Interviewer: A phenylalanine juts from a largely nonpolar stretch of helix in our target, a cytochrome c oxidase assembly protein from Saccharomycetales.

The target reads: MSRASKITFALSTLFTVASVVMVYDLQESEREAIAMGPVKDAKRVKEKEEDRLKEQLAKERKKELNRLEHLEQIELKKKYESMQPLSNVTLTAEDE

The starting minibinder, of 82 residues, reads: SPKEEFAEKVTSKAESNPGFITSLVISGVSEILEDLAENPNASKEEIEESLNAIATIIQEGAATIELILDTAEEVIERIANQ

The predicted pose of the binder on its target:
Amino acid sequence: MSRASKITFALSTLFTVASVVMVYDLQESEREAIAMGPVKDAKRVKEKEEDRLKEQLAKERKKELNRLEHLEQIELKKKYESMQPLSNVTLTAEDE
Amino acid sequence: SPKEEFAEKVTSKAESNPGFITSLVISGVSEILEDLAENPNASKEEIEESLNAIATIIQEGAATIELILDTAEEVIERIANQ
């Protein structure tokens, strides 16, 4: 079994465990909030907070997926440079 | 105030949990890239296997992030409908 396969298996297992824990933790937070019961101004709070939280979640989704996409592009560049006679590309340190 | 506290709790988890998953992806990808760099005699098959593993890790990480954020959104909607 290659090292890459071992790393992939370990991370897939970690992703599964992490997702179960994180989903459970989110659902437990729901039960705590439901125990508070509805209030008269909950609808106004709901609309304001729901919109704000959805915008924050959409922003976080885009941020993290862009980071992963950027990493994938860097990996493909390194593959082509190590396999083909292309011009040398210095590994760019993150300037900022 | 207590509902605001729980809403902030859900938002905080939804913001920090994806970052943790991204860190795991970066660590795994970096490890595979370092392993590839230390083996200049790797066969074409070994290189493709490593690059496929990287793609798999990125795809699985993205799916995990989507699951967490989708769950957080569903929780927020269920709380709001109470």
């Amino acid at each position: 079994m290659s090292r890459a396969s071992k790393i992939t298996f370990a991370l897939s297992t970690l992703f599964t465990v992490a997702s179960v824990v994180m989903v459970y933790d989110l659902q437990e937070s729901e039960r705590e909030a439901i125990a508070m019961g509805p209030v008269k101004d909950a609808k106004r709070v709901k609309e304001k907070e729901e919109d704000r939280l959805k915008e924050q979640l959409a922003k976080e989704r885009k941020k993290e997926l862009n980071r992963l996409e950027h990493l994938e592009q860097i990996e493909l560049k390194k593959k082509y440079e190590s396999m083909q006679p292309l011009s040398n590309v210095t590994l760019t340190a993150e300037d900022e | 105030s207590p509902k605001e506290e729980f809403a902030e709790k859900v938002t905080s988890k939804a913001e920090s949990n994806p970052g943790f998953i991204t860190s795991l992806v970066i660590s795994g990808v970096s490890e595979i890239l370092e392993d590839l760099a230390e083996n200049p005699n790797a066969s074409k098959e070994e290189i493709e296997e490593s690059l496929n593993a990287i793609a798999t890790i990125i795809q699985e990480g993205a799916a995990t992030i989507e699951l967490i954020l989708d769950t957080a959104e569903e929780v927020i909607e269920r709380i709001a409908n109470q």

How do they meet?

Designer: Two binder helices lie along the target, around that residue, Phe15. Every structure and binding effect here is a computed best guess, not a measurement.

Interviewer: Swapped residues are always the binder's, and the partners they touch are the target's. Evaluate Asn17 to His with Glu66 to Lys. Asn17 rests on Met22, and Glu66 forms a salt bridge with Arg61.

Designer: Predicted affinity increases, making this the working design. His17 keeps Met22 and adds a hydrogen bond to Asp25, which may outweigh the lost bridge.

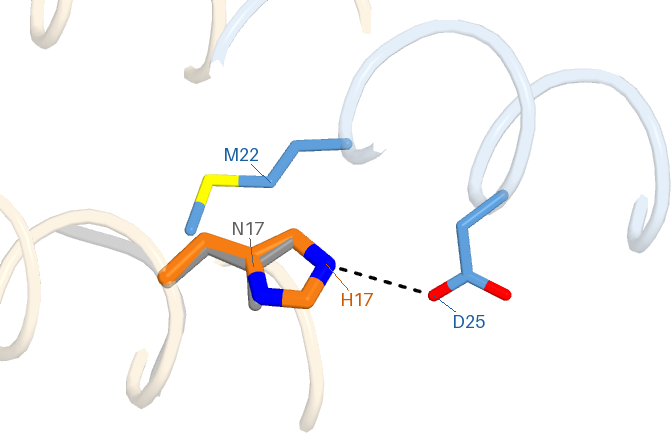
Asn17 to His, old side chain gray and new orange, with target Met22 and Asp25 in blue. Each close-up shows one of several predicted models, with close polar atoms joined by dashes; the text goes by what most predictions agree on, which may be fewer bonds.

Interviewer: Give a verdict on Thr56 to Tyr, Thr64 to Tyr, Leu67 to Met and Glu73 to Trp. Thr56 meets Thr8 and Leu67 meets Val23; the others only graze the target.

Designer: Decline, as modelled. Tyr64 gains Phe15, Thr16 and Ser19, but Met67 hardly reaches Val23 and Trp73 finds no steady partner. The added bulk may fit poorly overall.

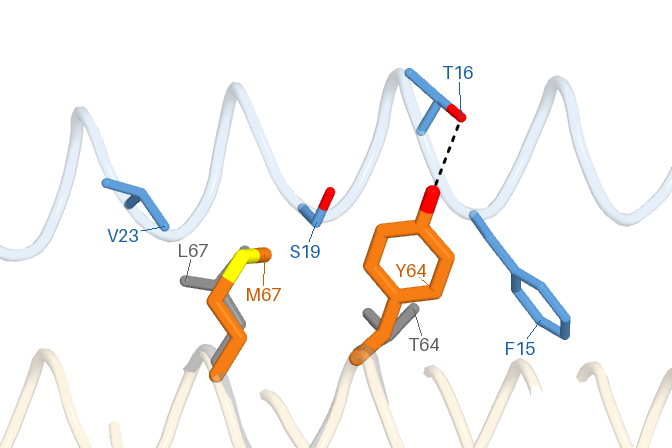
Thr64 to Tyr and Leu67 to Met, with target Phe15, Thr16, Ser19 and Val23.

Interviewer: Is binding worse or better with His17 to Met, Val25 to Tyr and Glu73 to Gln? His17 bonds to Asp25, and Val25 touches Phe15 and Leu68.

Designer: Neither; predicted binding is similar, so the working design stays. The pose shifts, Met17 trades Asp25 for Leu26, and Tyr25 keeps only Phe15. Gains and losses may cancel.

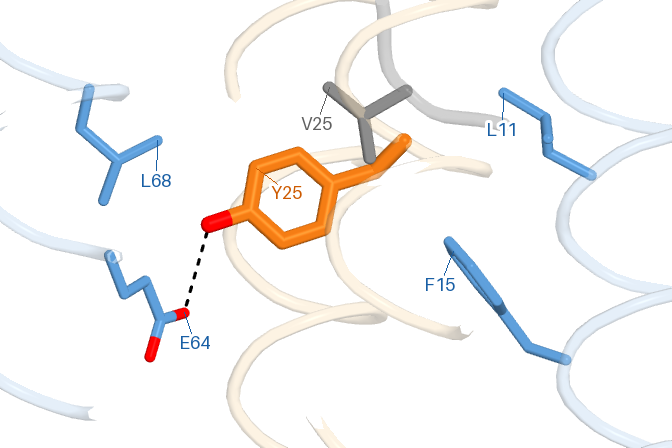
Val25 to Tyr, with target Leu11, Phe15, Glu64 and Leu68.

Interviewer: Would Lys3 to Asn with Ile21 to Tyr compromise the hold? Lys3 lies against Val39 and Lys46, Ile21 against Phe15 and Met22.

Designer: Yes, severely, in the prediction, with no reliable placement left. Tyrosine may be too large for that seat, though the swaps cannot be separated.

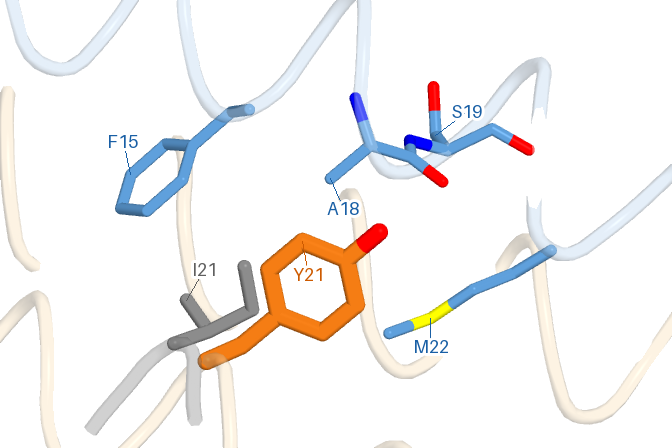
Ile21 to Tyr, with target Phe15, Ala18, Ser19 and Met22.

Interviewer: Evaluate Thr11 to Val, Leu24 to Asn, Thr71 to Ser and Arg78 to Gln. Their partners include Leu53, Phe15, Leu26 and Glu30, respectively.

Designer: No discernible effect on computed affinity, so none is kept. Asn24 touches Leu14 and Phe15, Ser71 moves to Val23, and Gln78 meets Glu30 without the former salt bridge. Rearranged packing perhaps compensates.

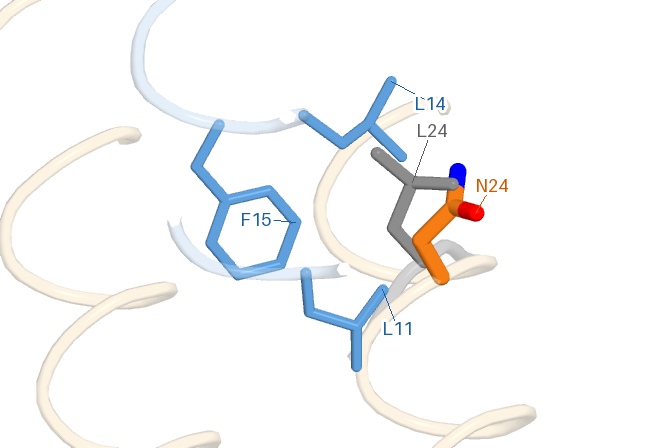
Leu24 to Asn, with target Leu11, Leu14 and Phe15.

Interviewer: What is the consequence of Glu74 to Gln with Gln82 to Asn? Only Gln82 has a steady partner, Ile34.

Designer: None predicted, and neither is adopted. The shorter Asn82 just brushes Ile34, suggesting that contact matters little.

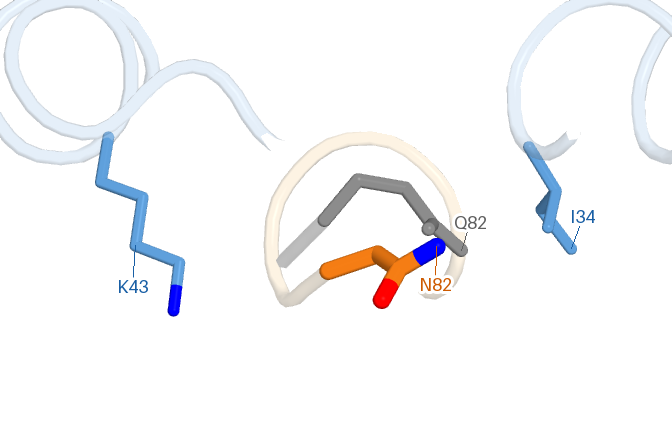
Gln82 to Asn, with target Ile34 and Lys43.

Interviewer: Worse or better with Phe6 to Tyr and Glu60 to Gly? Phe6 covers Glu32, Ala33 and Met36; binder Glu60 hydrogen-bonds to Ser12 and touches Phe15.

Designer: About unchanged, as modelled, so the working design stands. Tyr6 keeps the same partners. Gly60 loses the hydrogen bond, which seems dispensable here.

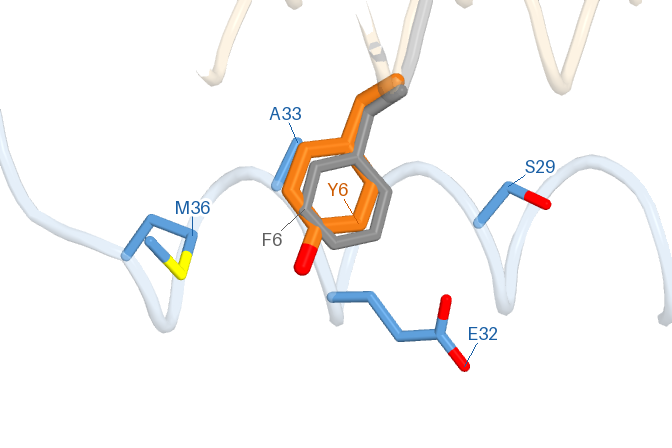
Phe6 to Tyr, with target Glu32, Ala33 and Met36.

Interviewer: Would Gly28 to Gln, Asp35 to Met, Glu49 to Met and Glu77 to Gln loosen the hold? Gly28 skims Ile7 and Leu11, Asp35 pairs with Arg3, Glu49 bonds to Ser2 and Ser5, and Glu77 pairs with Lys54.

Designer: Yes, a large loss is predicted, and the complex becomes uncertain. Stripping polar links while crowding a glycine site could explain it.

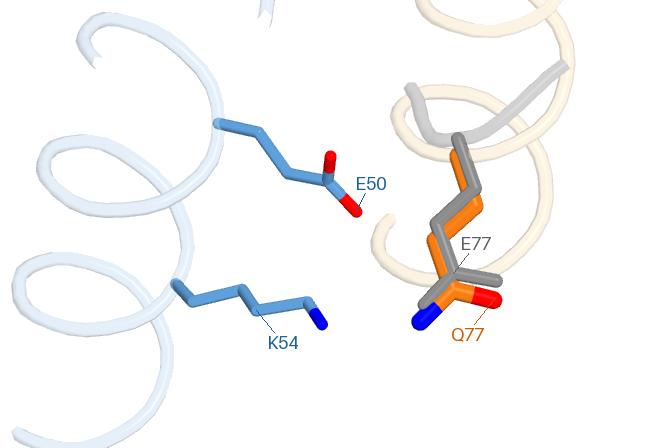
Glu77 to Gln, with target Glu50 and Lys54.

Interviewer: Assess Glu15 to Lys, Leu36 to Ala, Glu77 to Gln and Arg78 to Tyr. Glu15 sits near the target's like-charged Glu60, Leu36 has no steady partner, and the others bridge to Lys54 and Glu30.

Designer: Computed affinity drops sharply, leaving no trustworthy contacts to read. Losing both bridges may contribute, although an earlier step tolerates losing the one to Glu30.

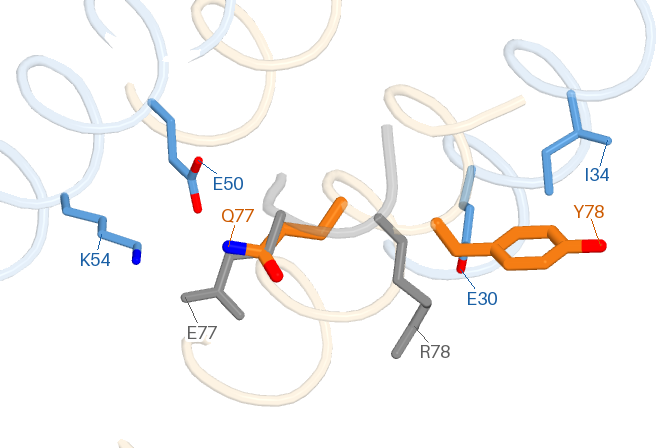
Glu77 to Gln and Arg78 to Tyr, overlaid on the earlier pose, with target Glu30 and Lys54.

Interviewer: A verdict on Leu24 to Tyr with Ile57 to Glu? Both touch Phe15, and Ile57 also meets Thr8 and Leu11.

Designer: Decline, predicted to be steep, with no settled arrangement. A charge against that nonpolar patch is probably costly, and the tyrosine may crowd it.

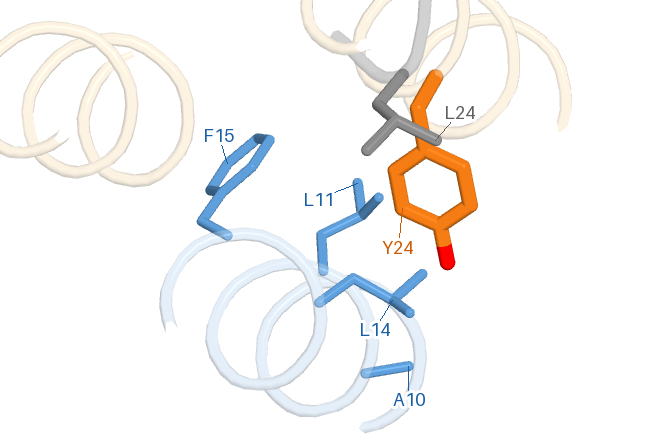
Leu24 to Tyr, overlaid on the earlier pose, with target Leu11, Leu14 and Phe15.

Interviewer: Worse or better with Asp35 to Leu, Leu36 to Tyr, Ala53 to Glu and Glu77 to Ile? The two acids pair with Arg3 and Lys54, and Ala53 sits against Ala4.

Designer: Far worse in the prediction, with the binder's position in doubt. Nonpolar replacements cannot form those bridges, and glutamate may not fit where alanine does.

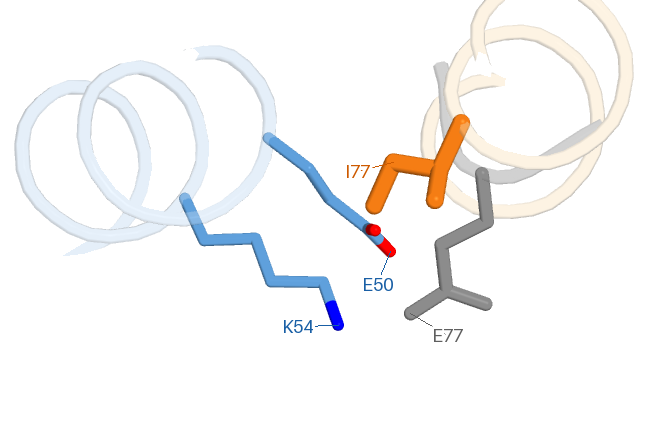
Glu77 to Ile, overlaid on the earlier pose, with target Glu50 and Lys54.

Interviewer: Would Ile57 to Lys with Glu60 to Leu compromise the hold? Both old residues border Phe15.

Designer: Yes, the modelled hold is much weaker, without a dependable pose. Since binder position 60 tolerates glycine, I suspect position 57, where either charge accompanies a large loss.

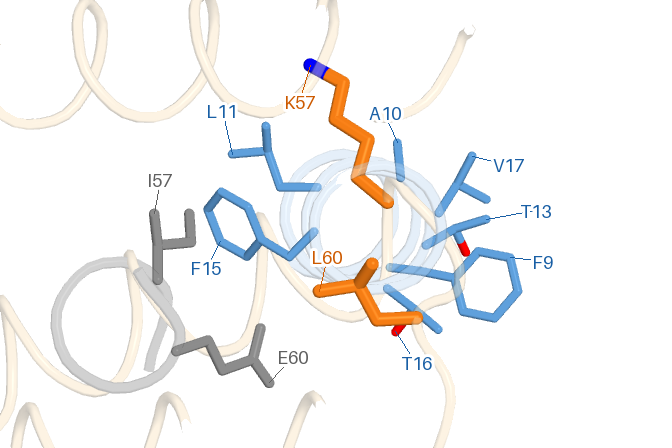
Ile57 to Lys and Glu60 to Leu, overlaid on the earlier pose, with target Leu11, Phe15 and Thr16.

Interviewer: Evaluate Ser50 to Asp, Lys66 back to Glu, and Glu73 to Lys. Ser50 grazes Ala4, Lys66 lacks a steady partner, and Glu73 skims Lys54 and Leu57.

Designer: Predicted affinity increases, and all three join the working design. Glu66 regains Arg61, Lys73 leans on Lys54, and binder Glu38 now pairs with Arg3. The added salt bridges plausibly help.

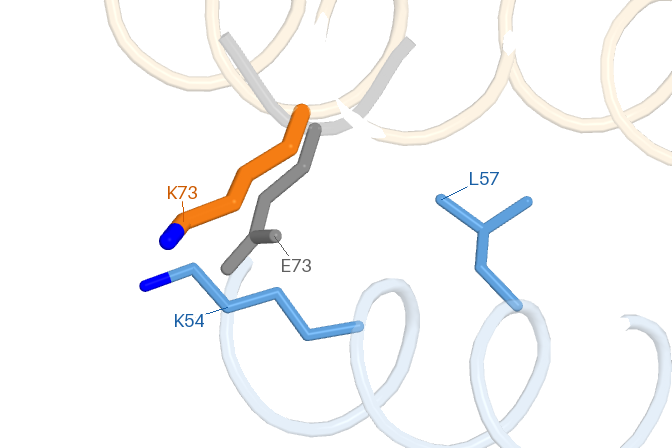
Glu73 to Lys, with target Lys54 and Leu57.

Interviewer: Sum up Phe6 to Ala, Thr11 to Ser, Val25 to Ile and Gln82 to Asn. Phe6 touches Glu32 and Ala33, Thr11 brushes Leu53, Val25 meets Phe15 and Leu68, and Gln82 meets Ile34.

Designer: Improvement, as computed, and all are carried forward. Ala6 keeps Ala33 and Ile25 keeps Phe15, while the others have no steady partner. These sparser contacts do not explain the gain.

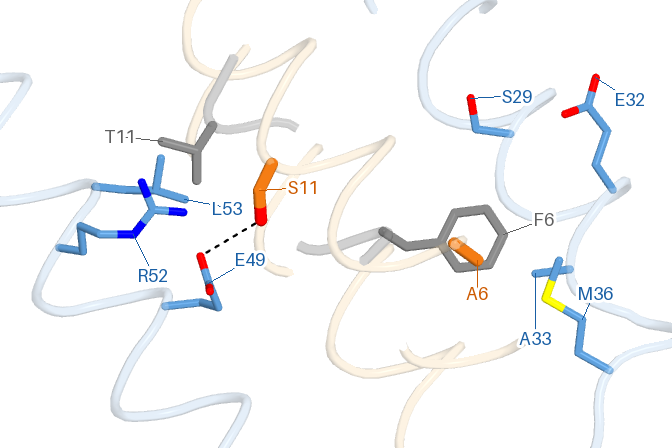
Phe6 to Ala and Thr11 to Ser, with target Glu32, Ala33 and Leu53.

Interviewer: Worse or better with Lys3 to Ala, Thr22 to Val, Leu36 to Tyr and Ile65 to Val? Lys3 now touches Met36 and Val39; the rest make little or no contact.

Designer: Much worse, by prediction, with no credible placement. Every step replacing Leu36 fares badly, so it might support the binder's fold, but it never changes alone.

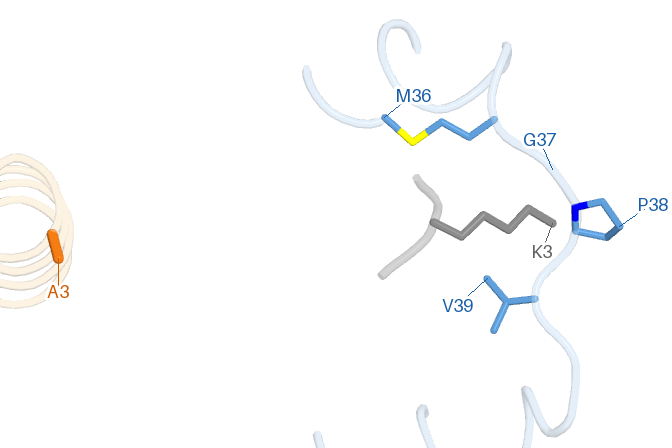
Lys3 to Ala, overlaid on the earlier pose, with target Met36 and Val39.

Interviewer: Would Ile47 to Ser with Ile58 to Thr weaken the hold? Neither now touches the target steadily.

Designer: Yes, the expected loss is large, and the pose is unresolved. Target contacts offer no explanation; perhaps these isoleucines stabilize the binder itself.

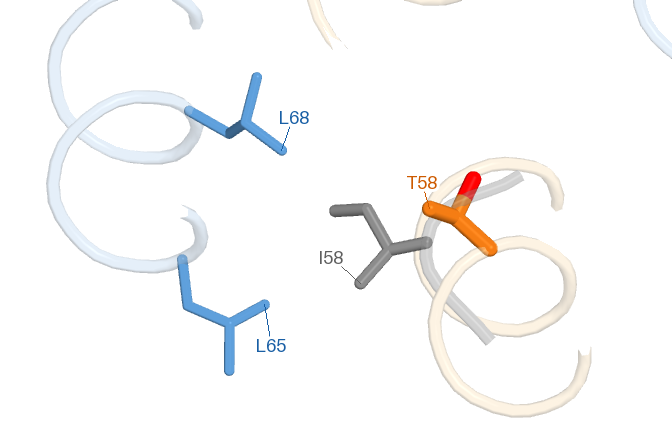
Ile58 to Thr, overlaid on the earlier pose, with target Leu65 and Leu68.

Interviewer: Evaluate Pro18 to Val with Ser23 to Asp, both currently without steady partners.

Designer: Predicted affinity increases, and both are kept. Neither gains a partner, but binder His17 reaches Leu26 and binder Leu24 reaches Leu11. Removing a proline may let the first helix form more regularly.

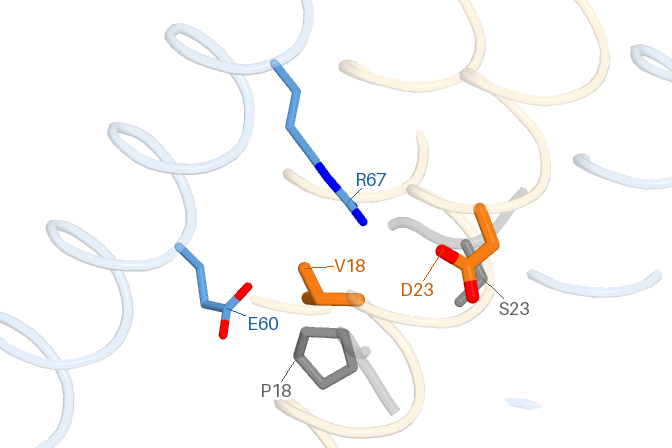
Pro18 to Val and Ser23 to Asp, with target Glu60 and Arg67.

Interviewer: Which design comes out best?

Designer: That one, predicted to bind far better than the start, with a confidently modelled interface: SPKEEAAEKVSSKAESHVGFITDLIISGVSEILEDLAENPNASKEEIEEDLNAIATIIQEGAATIELILDTAKEVIERIANN

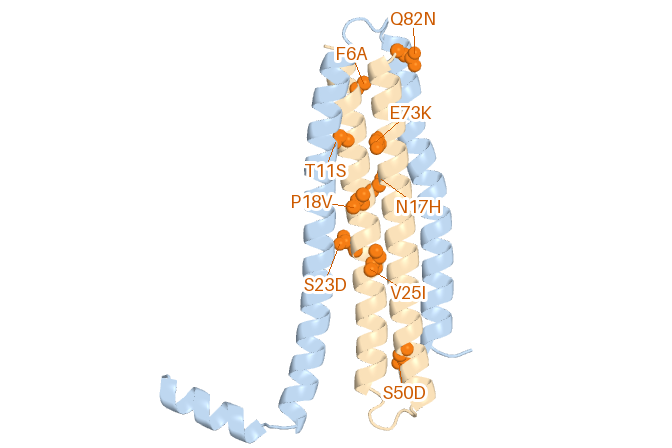
The final complex, target pale blue and binder pale orange, with side chains changed from the start as orange spheres.

Interviewer: What does this target want from a binder?

Designer: The predictions favor nonpolar side chains at binder positions 21, 24, 25 and 57 around target Phe15, with Phe20 and Ile68 against target Met22. At one end, they favor acids: binder Glu31, Asp35 and Glu38 around target Arg3, and Glu49 bonding to target Ser2 and Ser5. Toward the other, binder Lys13 and His17 meet target Asp25, while Lys9 and Arg78 pair with target Glu32 and Glu30.

They disfavor charge at binder position 57, tyrosine at 21, removing several polar links together, and polar replacements for Ile47 and Ile58. Each warning comes from combined swaps, so the blame on any one position remains an inference.